Student: The target is a bacterial cupin type-1 domain-containing protein.

Target sequence: MTTPQARLFPDAGAIPNNPRLPLLVYAGAVPADAGAIEALFRRNGWRPAWRYGVYPFPHYHSTAHEVLGVYRGSARIRLGHDAGEVFEVRAGDVIVIPAGVGHQNLGSSPDFHVVGGYPDGQSADLLRGEPGERPAADGRIAAVPLPSGDPVFGPDGPLAREWKLPAAEKSR

Starting minibinder: MSREEFAEKVVEAGEEILEENGIDPEEMIEFIEENFEEFIEELIDVEEGKKIFEFLSEENFYALAGQVAIRLYAKKKAEQ

The predicted pose of the binder on its target:
Amino acid sequence: MTTPQARLFPDAGAIPNNPRLPLLVYAGAVPADAGAIEALFRRNGWRPAWRYGVYPFPHYHSTAHEVLGVYRGSARIRLGHDAGEVFEVRAGDVIVIPAGVGHQNLGSSPDFHVVGGYPDGQSADLLRGEPGERPAADGRIAAVPLPSGDPVFGPDGPLAREWKLPAAEKSR
Amino acid sequence: MSREEFAEKVVEAGEEILEENGIDPEEMIEFIEENFEEFIEELIDVEEGKKIFEFLSEENFYALAGQVAIRLYAKKKAEQ
Repeated sequence: MTTPQARLFPDAGAIPNNPRLPLLVYAGAVPADAGAIEALFRRNGWRPAWRYGVYPFPHYHSTAHEVLGVYRGSARIRLGHDAGEVFEVRAGDVIVIPAGVGHQNLGSSPDFHVVGGYPDGQSADLLRGEPGERPAADGRIAAVPLPSGDPVFGPDGPLAREWKLPAAEKSR
Repeated sequence: MSREEFAEKVVEAGEEILEENGIDPEEMIEFIEENFEEFIEELIDVEEGKKIFEFLSEENFYALAGQVAIRLYAKKKAEQ
């Protein structure tokens, strides 16, 4: 498996994005099978929580990081809101979304489905970029703990390096 | 339309995905009724902020409502 695409998105105004943690996109990194993806995420410390799609409106989570594993179909997803870019994702792809990073489904095949999950101990809110959310949301984003490791590759995977996890940096 | 009638339409639109999530349809109907205010608040926030519901078919609207319901259900289950 190759290194994921990494993208650090700047503040987008209504949606904060994450100034420290890059968004990661893993192309063709998992089987196109929901159960296999859930088992993989779980053993790597990312709790699978649901199977569905991605909302068609801009949104972000201020209380959790999120992983999506695509097991069916394809979609065009805007990541990073107005400061981001559009990614075309398909079955077998994984997206790791840091707390704060905006995401929106711009169009998908009728069968587009993902496994959604969060690092163990985290639970996502749902914010839409409305007035009054910030700066409180920014504070929560900054306080979200780092995960134990990469949801696809485990403790020594690309996320450990891209997010500078303590294990990768010898407990800094 | 009653809470139960609304919940039934949501569950009917999402029958397959509920099965994939291992959620009993009757349990989801009860969940939506028991958590109706929170569920509607989240769904209305979606509608007001994006105005996408003006152009959705009835089927697509209930499917989106199903996504809201499943995520809320998963959140509540994680809090147990």

Tutor: Every structure and effect described here comes from computational prediction, not measurement.

Student: The first candidate gives the binder lysine in place of Gly49, isoleucine in place of Lys50 and leucine in place of Gln67. What happens?

Tutor: Gly49 has no steady contact, Lys50 rests on target Phe57, and Gln67 touches target Tyr52 and Tyr55 while hydrogen-bonding to the Gly53 backbone. Predicted binding is weaker, with no reliable placement to show why. The start remains the running best.

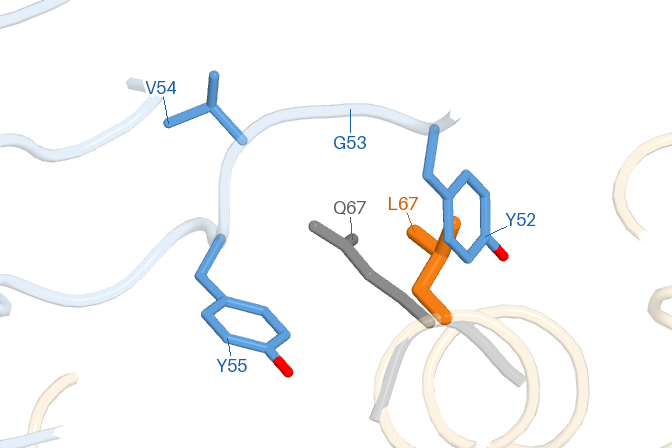
Leucine in place of Gln67, overlaid on the earlier pose near target Tyr52 and Tyr55, with the old side chain gray, the new orange and target residues blue. Here and below, any dashes link polar atoms that lie close in one sampled model; only those that persist from model to model count as bonds in the text.

Student: What about arginine in place of Glu20, leucine in place of Val68 and histidine in place of Ala78?

Tutor: Glu20 hydrogen-bonds to target Arg51 and Tyr71 and forms a salt bridge with Arg72. Val68 meets target Tyr55, and Ala78 grazes target Arg47. Predicted binding weakens, and the pose is uncertain. Repulsion between the new arginine and the target's arginines may contribute.

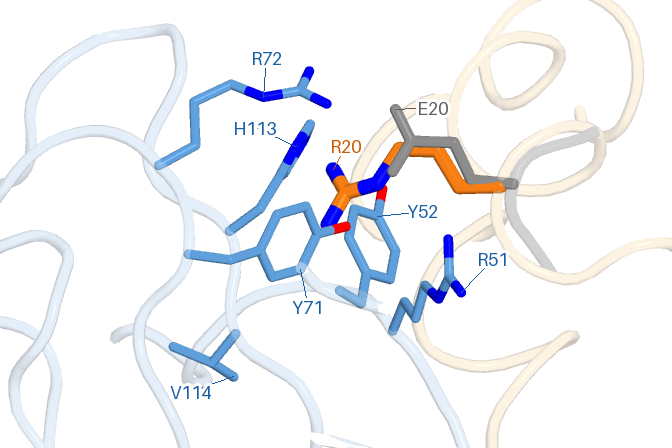
Arginine in place of Glu20, overlaid on the earlier pose near target Arg51, Tyr71 and Arg72.

Student: And histidine in place of Gln67 with glutamate in place of Arg71?

Tutor: Both originals touch target Tyr55 and hydrogen-bond to the Gly53 backbone, and Arg71 also lies against target Trp50. Binding is predicted to be weaker, without a dependable pose. Glutamate probably lacks arginine's reach and hydrogen-bond donors.

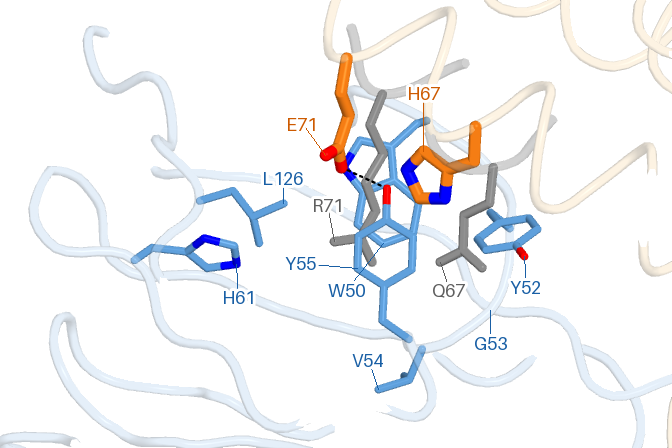
Histidine in place of Gln67 and glutamate in place of Arg71, near target Trp50, Gly53 and Tyr55.

Student: How does glutamate in place of both Asp45 and Val46 fare?

Tutor: Asp45 pairs with target Arg128, and Val46 sits against target Phe57. The prediction is weaker binding, with unresolved contacts. A charge may be costly where valine covers an aromatic ring.

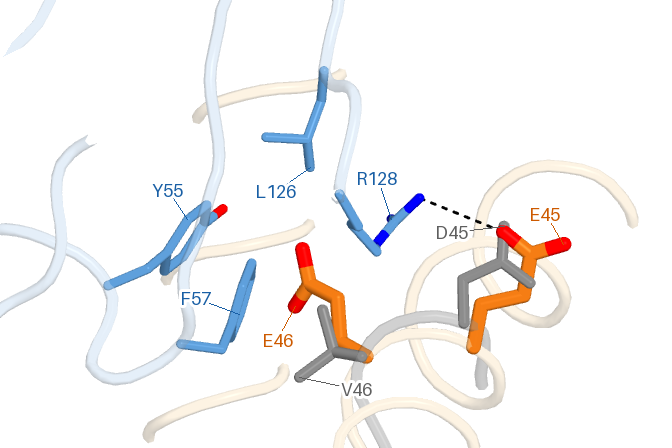
Glutamate in place of Asp45 and Val46, near target Phe57 and Arg128.

Student: Suppose we have aspartate in place of Glu20, glutamate in place of Asn21 and threonine in place of Ile70?

Tutor: Glu20 reaches target Tyr71 and Arg72, Asn21 hydrogen-bonds to the target's Arg51 backbone, and Ile70 touches target Tyr52. Predicted binding is weaker, and no trustworthy pose emerges. Losing asparagine's amide, which can donate a hydrogen bond, is one possible cause.

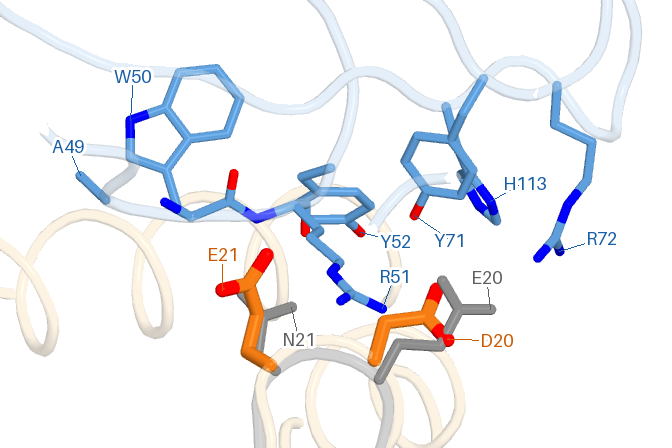
Aspartate in place of Glu20 and glutamate in place of Asn21, overlaid on the earlier pose near target Arg51 and Arg72.

Student: What of tryptophan in place of Asp45 and tyrosine in place of Lys75?

Tutor: Asp45 has its salt bridge to target Arg128, while Lys75 brushes target Ser123 and Ala124. Predicted binding is about the same, so neither is kept. Trp45 lies against that arginine, perhaps making up for the lost charge pair. Tyr75 stays peripheral, and Lys50 leaves target Phe57.

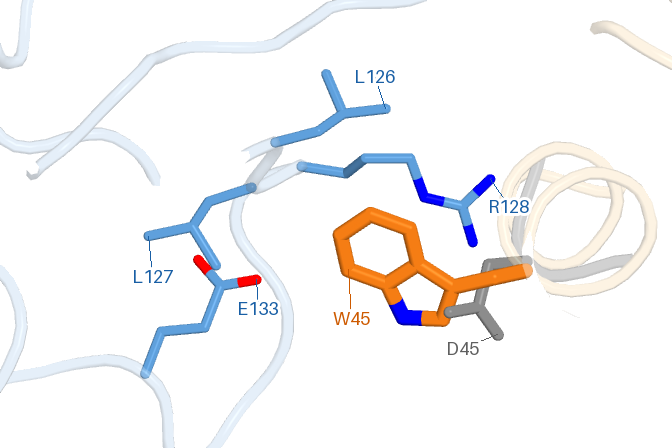
Tryptophan in place of Asp45, near target Leu126 and Arg128.

Student: And histidine in place of Asn21, tyrosine in place of Glu42 and glycine in place of Ala74?

Tutor: Asn21 holds the target's Arg51 backbone, Glu42 has no regular partner, and Ala74 touches target Ala49 and Trp50. Weaker binding is predicted, with the placement unclear. Histidine may fit the backbone bond poorly, though its effect isn't isolated.

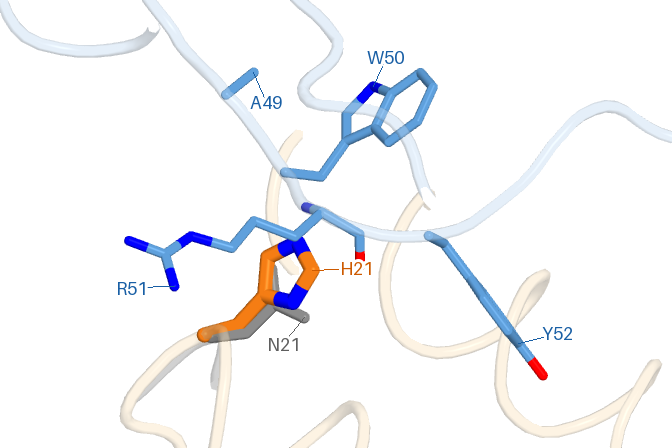
Histidine in place of Asn21, overlaid on the earlier pose near target Trp50 and Arg51.

Student: What comes of methionine in place of Asp45 and glutamate in place of Lys50?

Tutor: The originals contact target Arg128 and Phe57, respectively. Predicted binding is stronger, making this the running best. Met45 lies along target Arg128 and adds a backbone hydrogen bond to it, while Glu50 meets target Pro56. A flexible nonpolar chain may suit arginine's long stem, but either replacement could be responsible.

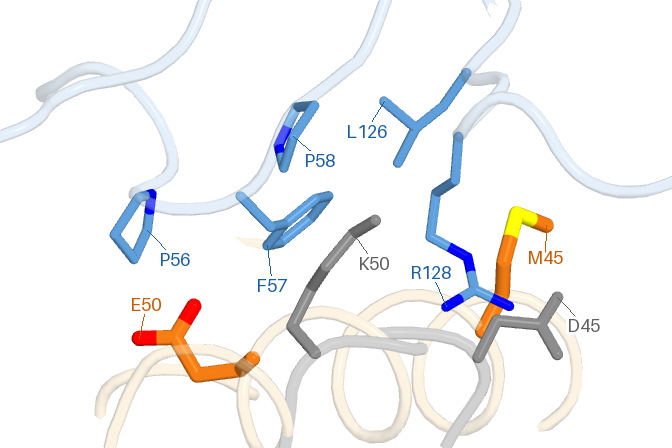
Methionine in place of Asp45 and glutamate in place of Lys50, near target Pro56, Phe57 and Arg128.

Student: From there, how about lysine in place of Gly49 and glycine in place of Glu50?

Tutor: Gly49 skims target Phe57 and Arg128, and Glu50 rests on target Pro56. Predicted binding weakens, leaving no credible pose. Lysine might crowd or repel that arginine, and the new glycine might loosen the binder's second helix.

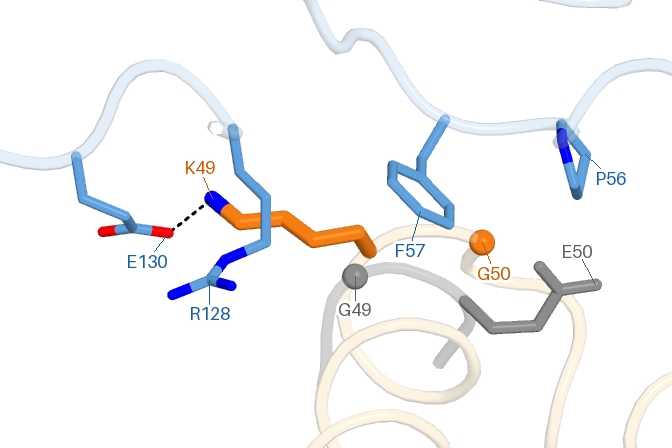
Lysine in place of Gly49 and glycine in place of Glu50, near target Pro56, Phe57 and Arg128.

Student: And methionine in place of both Glu50 and Gln67?

Tutor: They touch target Pro56 and Tyr55, respectively. Predicted binding is far weaker. The complex is too uncertain for contacts to explain the drop.

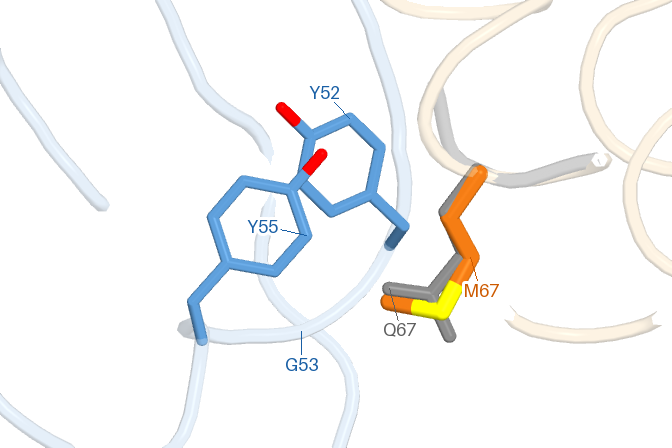
Methionine in place of Gln67, overlaid on the earlier pose near target Tyr52 and Tyr55.

Student: What about valine in place of Glu20, isoleucine in place of Val46 and valine in place of Ile70?

Tutor: Glu20 pairs with target Arg51 and Arg72, Val46 touches target Tyr55 and Phe57, and Ile70 meets target Tyr52. Predicted binding is essentially unchanged, and the running best stands. Val20 rests on target Arg51, Ile46 keeps target Phe57, and Val70 grazes target Trp50. New contacts from binder Glu16 to target Tyr52 and His113 may offset the losses.

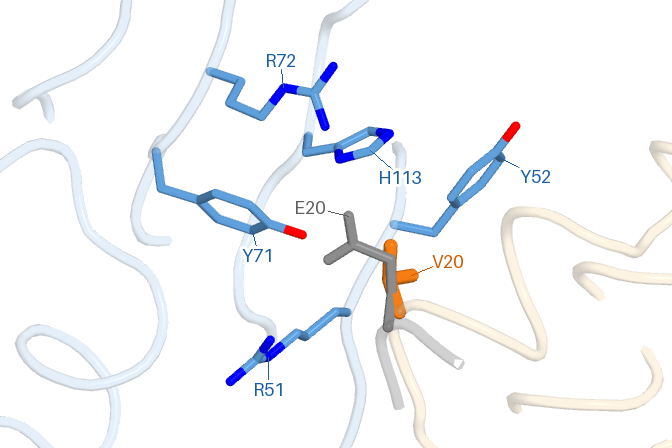
Valine in place of Glu20, near target Arg51, Tyr71 and Arg72.

Student: And leucine in place of Glu20 with glutamine in place of Glu79?

Tutor: Glu20 has those salt bridges and its bond to target Tyr71, while Glu79 just reaches target Ser123. This time predicted binding is weaker, with no settled pose. Lost polar contacts may matter, but the valine candidate tolerates losing them, so they cannot explain everything.

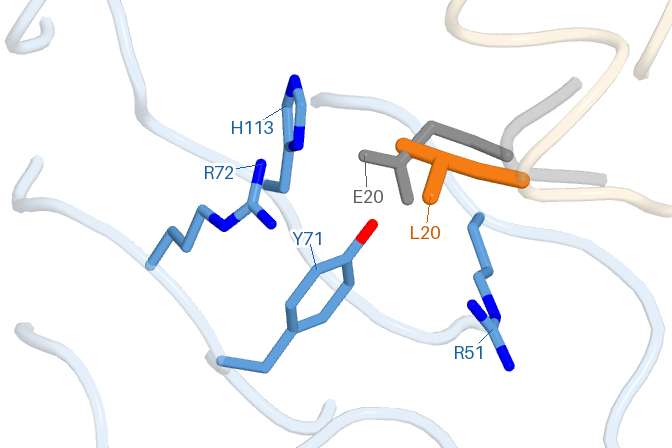
Leucine in place of Glu20, near target Arg51, Tyr71 and Arg72.

Student: What happens with glycine in place of both Ile17 and Glu50?

Tutor: Ile17 leans on target Tyr52, and Glu50 on target Pro56. Binding is predicted to weaken. Gly17 scarcely reaches the tyrosine, and Gly50 has no lasting contact, although binder Glu16 gains a salt bridge to target Arg72. Reduced packing and floppier helices are plausible causes.

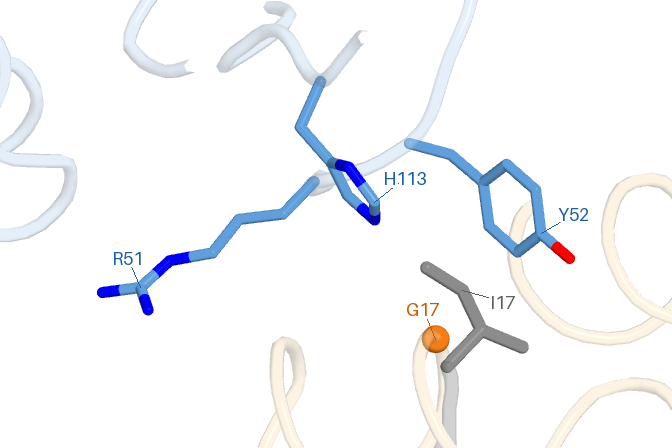
Glycine in place of Ile17, near target Arg51, Tyr52 and His113.

Student: How about aspartate in place of Glu48, tyrosine in place of Phe53 and glycine in place of Ala74?

Tutor: Glu48 pairs with target Arg128, Phe53 covers target Phe57 and Pro58, and Ala74 touches target Ala49 and Trp50. Predicted binding is far stronger, and all three enter the running best. Tyr53 additionally reaches target Pro56, while Asp48 and Gly74 make only glancing contact. Elsewhere, Glu20 settles against target Arg51 and Tyr71, and Leu64 leaves target Tyr55. Broader coverage of the target's loop may help, though no replacement can take sole credit.

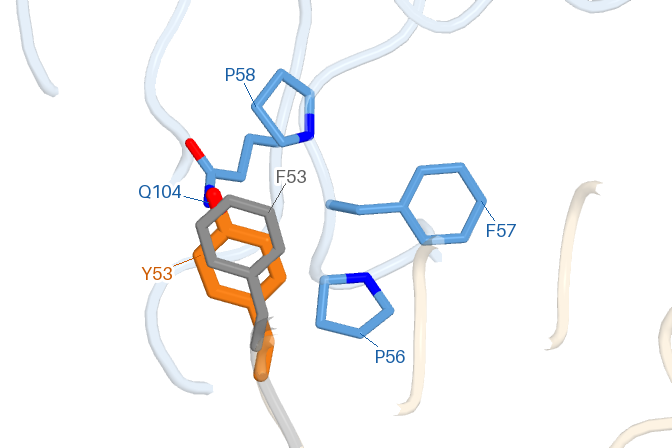
Tyrosine in place of Phe53, near target Pro56, Phe57, Pro58 and Gln104.

Student: And methionine in place of Glu50 with tryptophan in place of Gln67?

Tutor: Glu50 now touches target Pro56 and Phe57, and Gln67 target Tyr52. Predicted binding stays about level, so neither is carried forward. Met50 keeps the proline and Trp67 the tyrosine, while binder Glu54 loses the proline. The new side chains seem to do much the same job as the old.

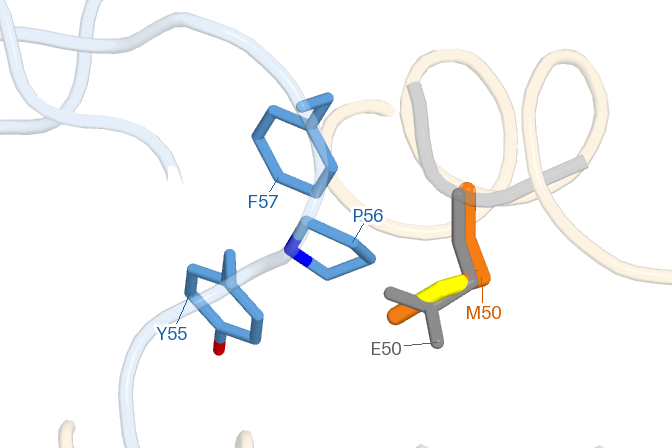
Methionine in place of Glu50, near target Tyr55, Pro56 and Phe57.

Student: What of glutamate in place of both Asp48 and Ala78?

Tutor: Asp48 brushes target Arg128, and Ala78 makes a backbone hydrogen bond to target Arg47. Much weaker binding is predicted. Glu48 remains marginal, Glu78 touches target Arg47 without that bond, and Met45 loses its packing against target Arg128. Those losses may be the cause, and neither glutamate gains a salt bridge in return.

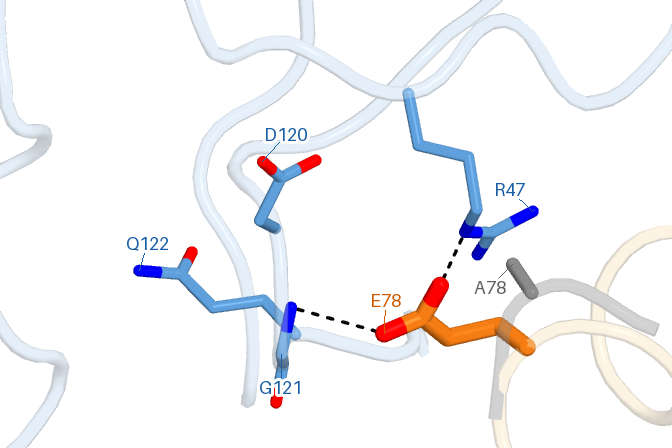
Glutamate in place of Ala78, near target Arg47 and Asp120.

Student: And phenylalanine in place of Tyr53 with lysine in place of Gly74?

Tutor: Tyr53 spans target Pro56, Phe57 and Pro58, while Gly74 skims target Ala49. Predicted binding becomes far weaker, and the pose is unreliable. The missing hydroxyl could matter, as could a long lysine where only small residues have sat.

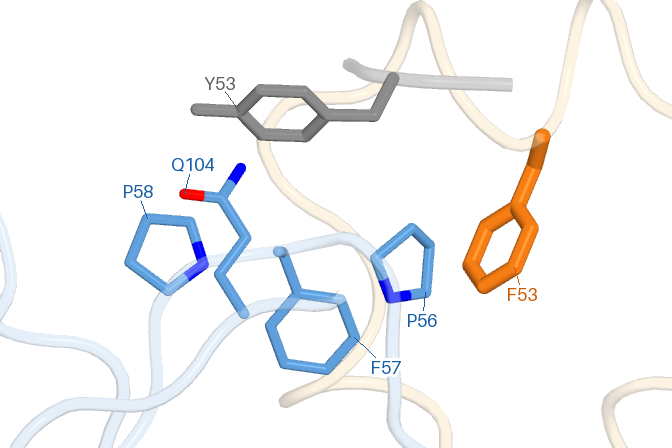
Phenylalanine in place of Tyr53, overlaid on the earlier pose near target Pro56, Phe57 and Gln104.

Student: What about alanine in place of Ile17 and methionine in place of Glu50?

Tutor: Ile17 touches target Tyr52, and Glu50 target Pro56 and Phe57. Predicted binding strengthens, and both join the running best. Ala17 keeps the tyrosine and Met50 the proline. Binder Tyr53 gains a hydrogen bond to target Gln104, while Gln67 and Ile70 regain target Tyr55 and Tyr52, respectively. Alanine may allow closer seating while supporting the helix better than glycine, but neither replacement appears alone.

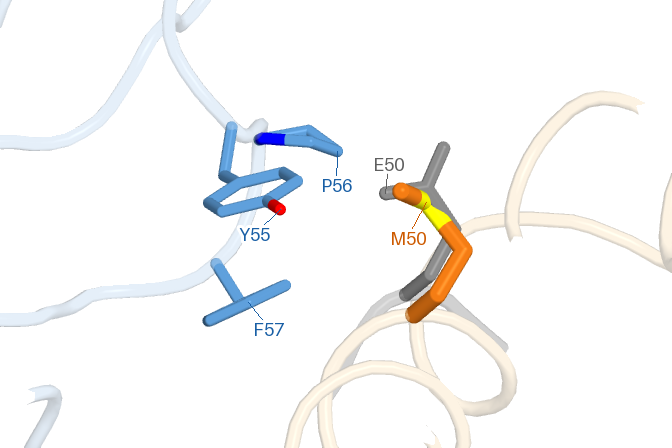
Methionine in place of Glu50, beside target Tyr55, Pro56 and Phe57.

Student: Which design is best overall?

Tutor: That candidate, with far stronger predicted binding than the start. It carries Ala17, Met45, Asp48, Met50, Tyr53 and Gly74.

Final sequence: MSREEFAEKVVEAGEEALEENGIDPEEMIEFIEENFEEFIEELIMVEDGMKIYEFLSEENFYALAGQVAIRLYGKKKAEQ

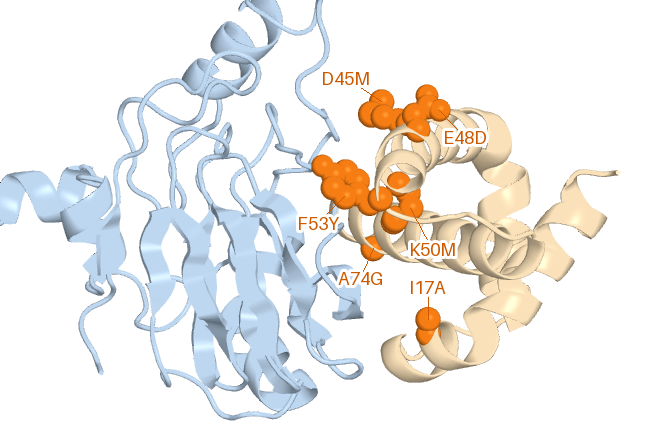
The whole final complex, with the target pale blue, the binder pale orange and side chains that differ from the start as orange spheres.

Student: So what does this target want from a binder?

Tutor: The predictions favor packing over its exposed aromatic rings and prolines, supported by hydrogen bonds. On the binder's first helix, that means a small alanine at 17 against target Tyr52, glutamate at 20 for target Tyr71 and Arg72, and asparagine at 21 for the target's Arg51 backbone.

On the second helix, they favor methionine at 45 along target Leu126 and Arg128, a branched nonpolar residue at 46 on target Phe57, and methionine at 50 on target Pro56. Tyrosine at 53 covers the same loop and reaches target Gln104.

On the third, they favor Gln67, Ile70 and Arg71 across the target's Trp50, Tyr52 and Tyr55, with small residues at 74 and 78.

They disfavor candidates with glycine at 17 or 50, lysine at 49 or 74, or glutamate at 46, 71 or 78. Because these replacements all come in combinations, each individual preference remains an inference.